User: The target is a MarR family transcriptional regulator from Microbacterium: MTSAAHPIDSAQAPAEGDPGRPERVARLVEQLRLVDAQLVRQRSSPSGFSDADRAVIRLILEETARGSEITPSFIAARLHLTPPAVTAIVDRLSRAGIATVSPHPTDRRKKLVTPLDDSIDADHVDPLTSRLRALAARLSPEDSAVIADFLQDVLTAISAR
The starting minibinder has 63 residues: MSYFEEIEEARRNLKKYKKTGDEKYYKKFKSLMKKLSKKAKNDPDFKIWFRFGKKSTKRILKQ

In silico complex, binder last:
């Protein structure tokens, strides 16, 4: 708490176990959900690609750079998207000539997803994620662990509905 | 019209040209690519997507 308070007000520090802290966290999570729902209703950029589209393209570019094979099931698991949503996104990217879908060479039940141009910078495709990663990079390892555990619990709770 | 819609149409026309040889499809493809190139000049988001689009159309031509 950055206090504009005078130096002699140190005796007014919040008591241990301030009940406002947990409630503030809960309010911010709810606000994040409401803001995100509002942004989904707005038109996307002039390109016509959604945030989910950009996340998938970014993932494909990043994993290809690592030498990873990319399947629709990998995309679904990594981005917490449903299999139908991934199918729709990958089909859209294929029609636009951004990604190619081909049969897996050793398992005909699987498909491989590859970028048509793997030299494109993933950070330019999805600049919002780049900004969020920069914010996370400022966290200490200790704070990151606590926040990540909490966010995982929130994701689990939302998915159980 | 979004980039997605315009590049998809351009790719459709180029594929039709490759299949039929009919020059009307090639002219439509070129017109759409010219419009996309114009939009890409001063819009960084369009420029990135147009780079994908150009490479994808070159690949169709090589088939």
């Amino acid at each position: 708490m950055t206090s504009a308070a005078h130096p002699i007000d140190s005796a007014q520090a919040p008591a241990e176990g301030d009940p406002g802290r947990p409630e503030r966290v809960a309010r911010l999570v709810e606000q994040l959900r409401l803001v995100d729902a509002q942004l989904v209703r707005q038109r996307s950029s002039p390109s016509g690609f959604s945030d989910a589209d950009r996340a998938v393209i970014r993932l494909i570019l990043e994993e290809t750079a690592r030498g990873s094979e990319i399947t629709p099931s990998f995309i679904a698991a990594r981005l917490h998207l449903t299999p139908p949503a991934v199918t729709a996104i990958v089909d859209r990217l294929s029609r636009a000539g951004i990604a190619t879908v081909s049969p897996h060479p050793t398992d005909r039940r699987k498909k491989l997803v590859t970028p048509l141009d793997d030299s494109i910078d993933a950070d330019h495709v999805d600049p919002l994620t780049s900004r969020l990663r920069a914010l996370a990079a400022r966290l200490s390892p200790e704070d990151s662990a606590v926040i990540a555990d909490f966010l995982q619990d929130v994701l689990t709770a939302i998915s159980a509905r | 019209m979004s980039y997605f819609e315009e590049i998809e149409e351009a790719r459709r026309n180029l594929k039709k040209y490759k299949k039929t040889g009919d020059e009307k499809y090639y002219k439509k493809f070129k017109s759409l690519m010219k419009k996309l190139s114009k939009k890409a000049k001063n819009d960084p988001d369009f420029k990135i997507w147009f780079r994908f689009g150009k490479k994808s159309t070159k690949r169709i031509l090589k088939q």
Where do they meet?

Expert: The binder's first helix lies along the target's P46–F49 loop and R92–G97. Its third helix sets W49 and F52 against a hydrophobic patch around target I98, while R51 and K55 pair with target D117. All structures and binding effects here are model predictions, and experiments could show something different.

User: What does the binder edit R11D/K55N do?

Expert: It ranks far lower, with no reliable pose, so the start remains the template. R11 hydrogen-bonds to the backbone of target R95, and K55 forms a salt bridge with target D117. Aspartate cannot donate that hydrogen bond and asparagine has no charge, so either edit could matter.

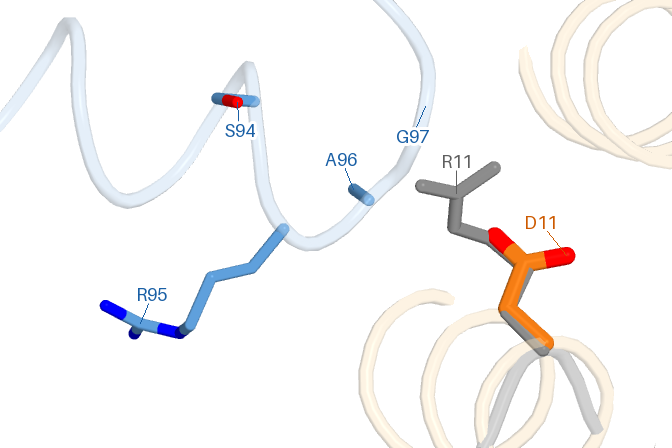
R11D laid onto the earlier pose near target S94–G97, with the old side chain gray, the new one orange and target residues blue. Throughout, dashed lines are the polar contacts of just the one model drawn; the text goes by what most predictions agree on, which may be fewer bonds.

User: What about F4A/E8I?

Expert: This step ranks higher and becomes the template. A4 keeps the backbone hydrogen bond to target S47 and trades contact with R92 and A96 for G48, perhaps fitting the loop more easily. I8 gives up the salt bridge to target R95 but lies against both R95 and A96. Binder R51 loses its contacts, and neither edit can be credited alone.

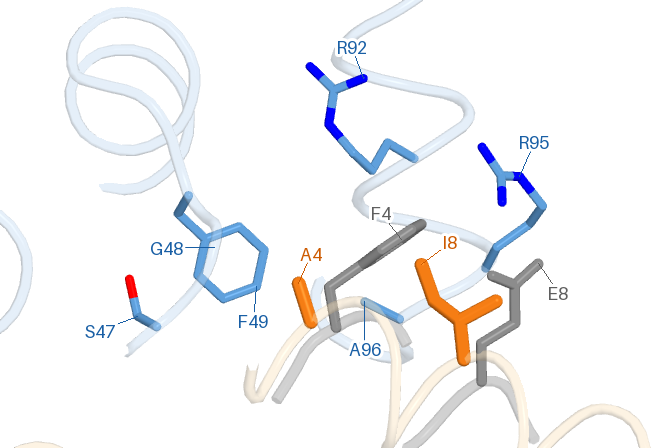
F4A/E8I beside target S47–F49, R92, R95 and A96.

User: And I7L/W49I?

Expert: The pair is predicted to diminish binding sharply. L7 touches target A96 just as I7 does. I49 keeps target F49, I57 and I98 but misses S47 and V125, suggesting that it underfills the tryptophan's space. Binder R12 also comes near the like-charged target R95.

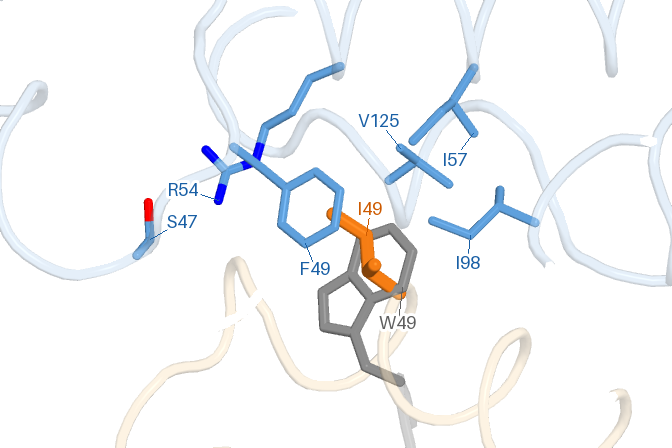
W49I among target S47, F49, R54, I57, I98 and V125.

User: How does I7L/R11H fare?

Expert: It is predicted to boost binding, so the template now carries F4A/I7L/E8I/R11H. L7 stays on target A96, and H11 rests on A96 and G97 without arginine's hydrogen bond. Binder Y3, F46 and W49 gain contact with target P46, F49 and D53 respectively, though Y3 leaves F49. The benefit may come from this resettling. R51's contacts are also present again in this template.

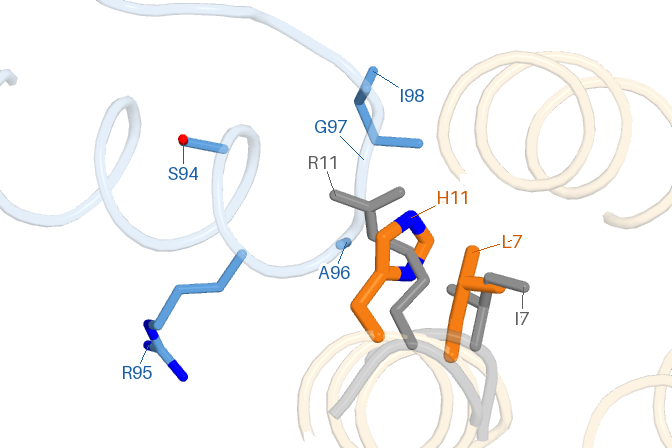
I7L/R11H beside target S94–I98.

User: What happens with R51M/R59M?

Expert: The design ranks much lower. M51 only grazes target I120, losing arginine's salt bridge to D117 and hydrogen bond to S119. M59 still meets target L116, but binder K55 loses its own bridge to D117. That acidic site probably needs positive partners.

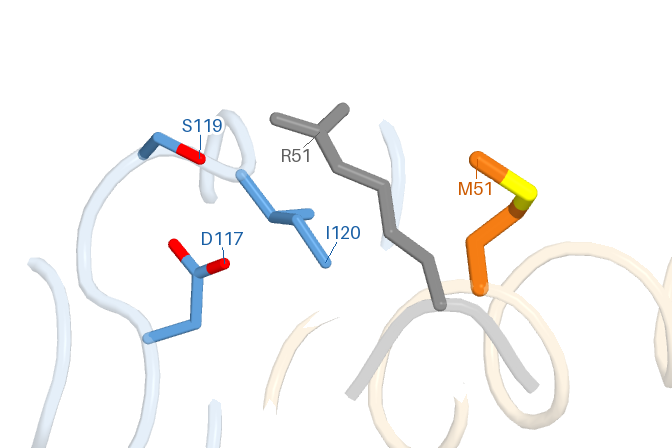
R51M near target D117, S119 and I120.

User: And Y3T/W49Y?

Expert: This ranks lower. T3 hydrogen-bonds to the backbone of target S47 but gives up tyrosine's hold on P46. Y49 hydrogen-bonds to target R54 and the V125 backbone while leaving D53 and I98. The new polar bonds may not repay the lost packing.

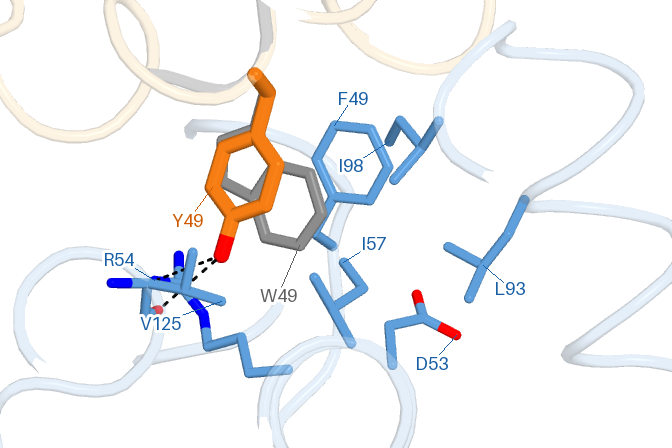
W49Y among target F49, D53, R54, I57, I98 and V125.

User: What does I48M/R59D do?

Expert: A large drop in binding is predicted. M48 adds target V125 to its contact with H124, but D59 scarcely reaches L116, and binder K55's salt bridge disappears. An acid near target D117 may repel it or draw K55 away.

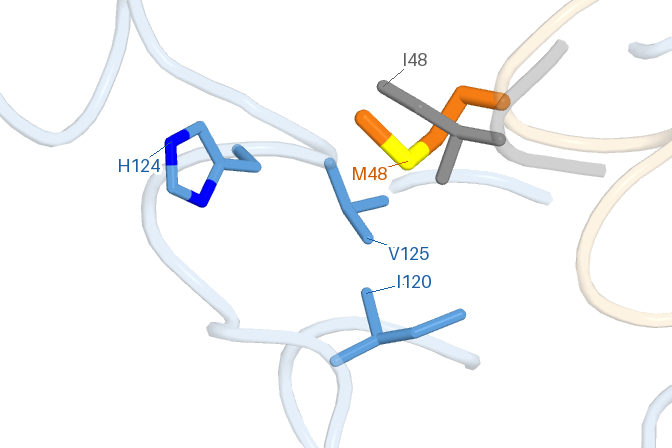
I48M near target I120, H124 and V125.

User: How about I8E/R59K?

Expert: It ranks far lower. E8 restores the salt bridge to target R95, and K59 adds a hydrogen bond to the L116 backbone. Binder F46 and F52, however, lose target F49 and L61 respectively. The edited residues' own contacts do not explain the fall.

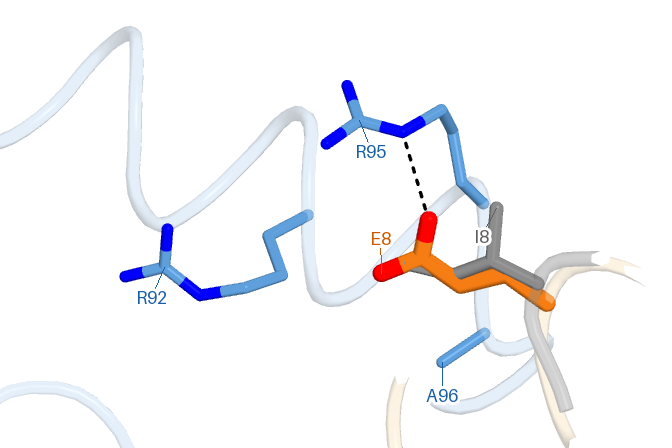
I8E beside target R92, R95 and A96.

User: And S2Y/Y3M?

Expert: Predicted binding is greatly diminished. Y2 lies against target P46 and G48, which serine only brushes. M3 bonds to the loop backbone but no longer packs against P46. Binder L7, W49 and F52 each lose contact too, so remodelling this end may shift the whole binder.

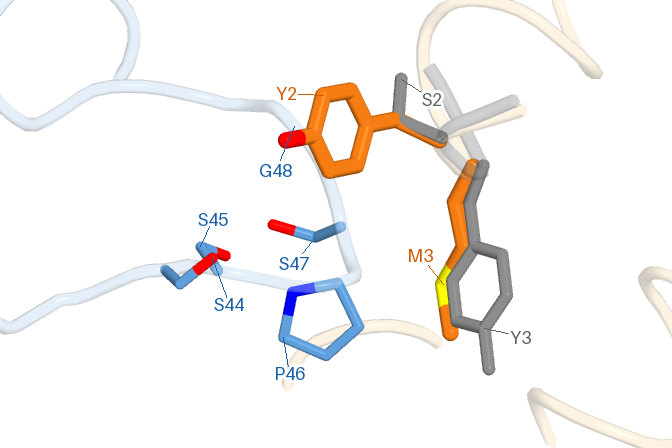
S2Y/Y3M along target S44–G48.

User: What about I48L/R51W?

Expert: This step ranks much lower. L48 reaches target V125 as well as H124. W51 also settles on H124, abandoning D117, S119 and I120, and binder F52 and K55 lose their contact and salt bridge with D117. Added hydrophobic bulk seems a poor substitute for charge pairing here.

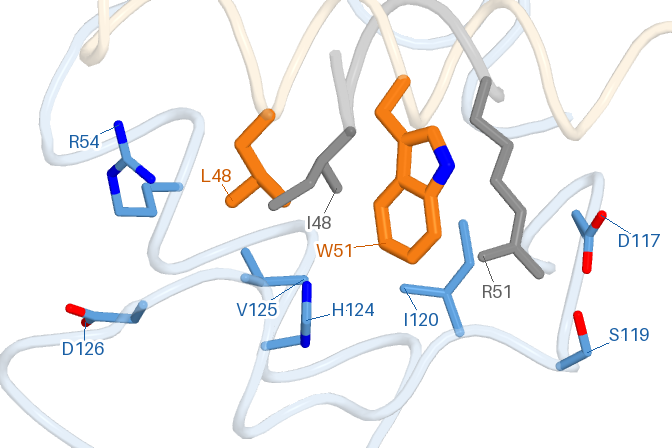
I48L/R51W near target D117, S119, I120, H124 and V125.

User: How does Y3F/R59I do?

Expert: It is predicted to diminish binding substantially. F3 lacks only tyrosine's hydroxyl, yet it moves from target P46 to engage S47 alone. I59 touches target L116 and D117, placing a nonpolar group beside an acid. Either change could be responsible.

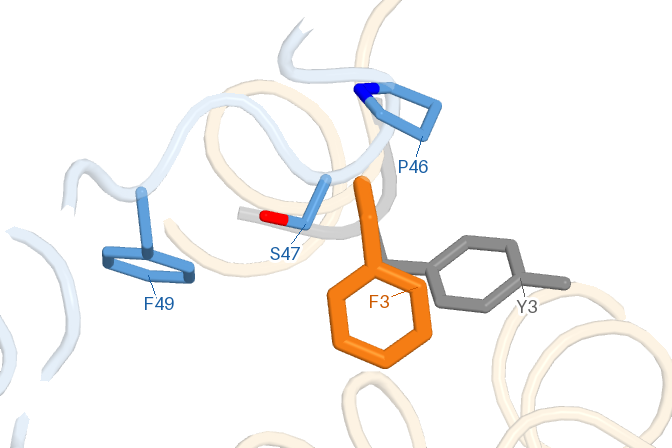
Y3F beside target P46, S47 and F49.

User: And W49Y/R51N?

Expert: The pair ranks far lower. Y49 again bonds to the backbone of target V125 and leaves D53 and I98. N51, short and neutral, has no stable partner. The fall exceeds that of Y3T/W49Y, consistent with R51 mattering, although the designs also differ at position 3.

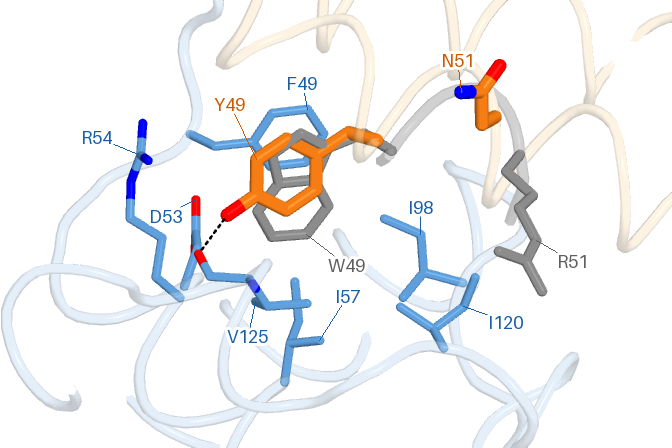
W49Y/R51N near target F49, R54, I57, I98, I120 and V125.

User: What happens with A4P/R59Y?

Expert: It ranks much lower, and no dependable pose emerges. Proline lacks a backbone NH, so it would plausibly disrupt A4's hydrogen bond to target S47. Y59 also removes the positive charge beside target L116.

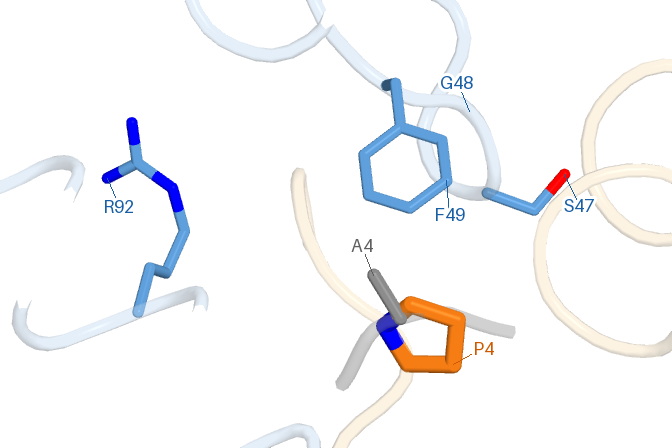
A4P near target S47–F49 and R92.

User: What about W49N/R59M?

Expert: Binding is predicted to diminish steeply, and the binder's placement is uncertain. Small, polar asparagine is unlikely to cover target F49, I57 and I98 as tryptophan does, though R59M may contribute.

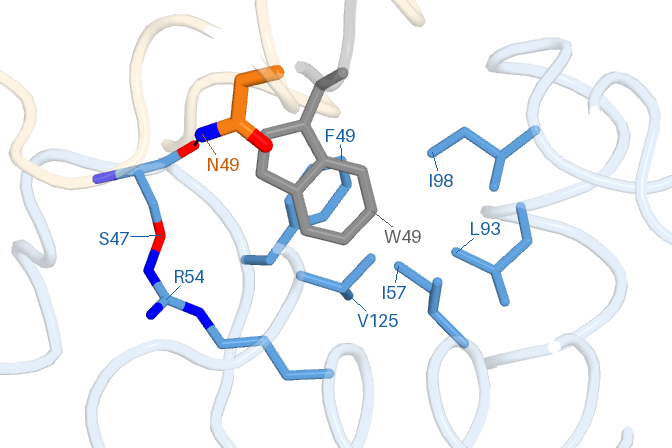
W49N near target F49, R54, I57, I98 and V125.

User: And Y3W/W49I?

Expert: This ranks far lower, without a trustworthy pose. The edits enlarge the ring on target P46 and shrink the side chain on target I98. Since W49I also appears in an earlier large drop, Y3W cannot be blamed on this evidence.

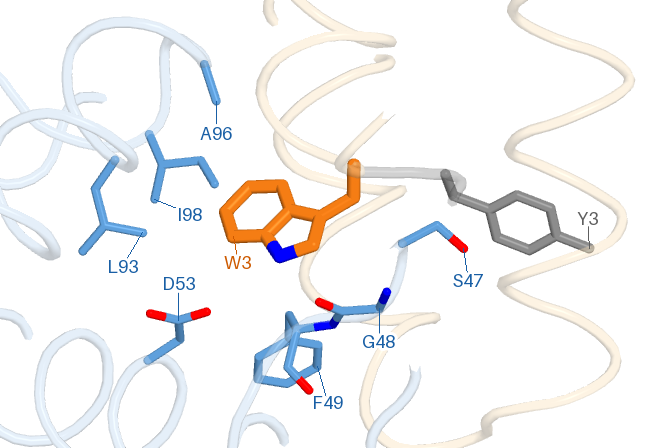
Y3W near target S47–F49, A96 and I98.

User: How does A4L/H11D fare?

Expert: It ranks much lower and has no well-defined pose. The larger F4 is accommodated at the start, so leucine's size is a doubtful explanation. Aspartate at 11 again accompanies a lost pose, perhaps because backbone carbonyls around target A96 disfavor a negative charge.

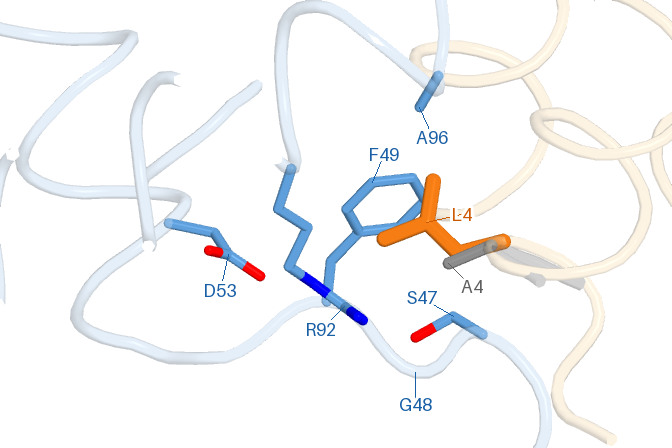
A4L laid onto the earlier pose near target S47–F49, R92 and A96.

User: What does S2I/H11N do?

Expert: It is predicted to diminish binding greatly. I2 only skims target G48. N11 hydrogen-bonds to the backbone of target R95 and A96 but loses histidine's packing on A96 and G97, and binder F46, W49 and F52 each shed contact. Covering this surface may matter more than bonding to it.

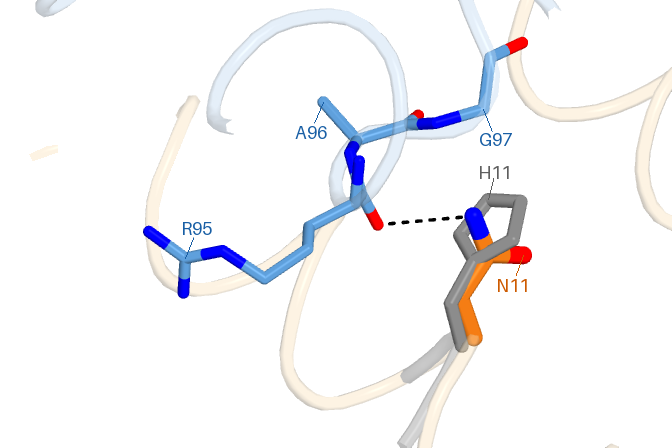
H11N beside target R95–G97.

User: And Y3K/R51T?

Expert: The step ranks lower. K3 touches target S47 but loses P46, and T51 has only a faint contact with I120 in place of arginine's polar network. Binder I48, W49 and S56 gain contacts, which may soften the loss.

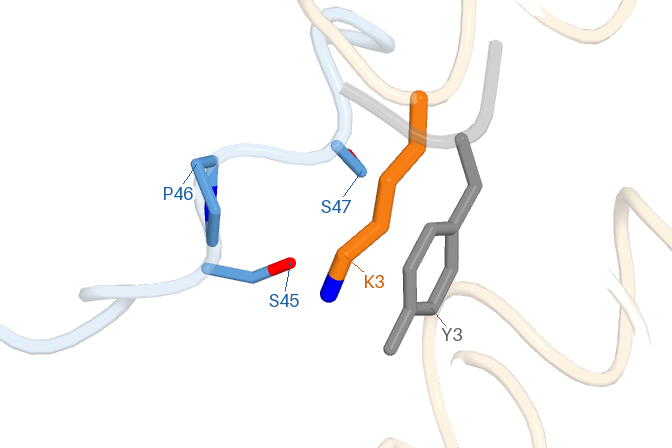
Y3K beside target S45–S47.

User: Which design comes out best, and what does this target want?

Expert: The best is F4A/I7L/E8I/R11H, which ranks far higher than the start and has a confidently predicted interface: MSYAEELIEAHRNLKKYKKTGDEKYYKKFKSLMKKLSKKAKNDPDFKIWFRFGKKSTKRILKQ

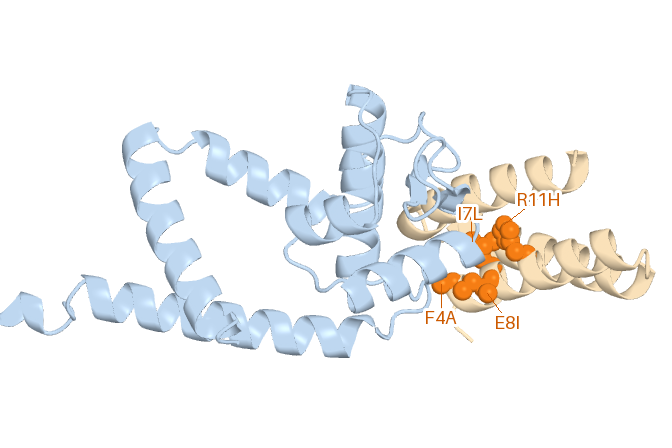
The final complex, with the target pale blue, the binder pale orange and side chains that differ from the start as orange spheres.

On the binder's first helix, the predictions favor Y3 against target P46, a small A4 bonded to the S47 backbone, aliphatic L7 and I8 around A96, and H11 covering A96 and G97. On the third, they favor large aromatics, W49 and F52, over target I57 and I98, with I48 on H124. Charges flank this patch: binder D45 pairs with target R54, R51 and K55 pair with D117, and R59 lies on L116.

They disfavor shrinking W49, neutralizing R51, replacing Y3 or R59, and placing proline at 4 or an acid at 11. Because every edit comes paired, these preferences are inferences, but added hydrogen bonds repeatedly fail to rescue designs that lose packing.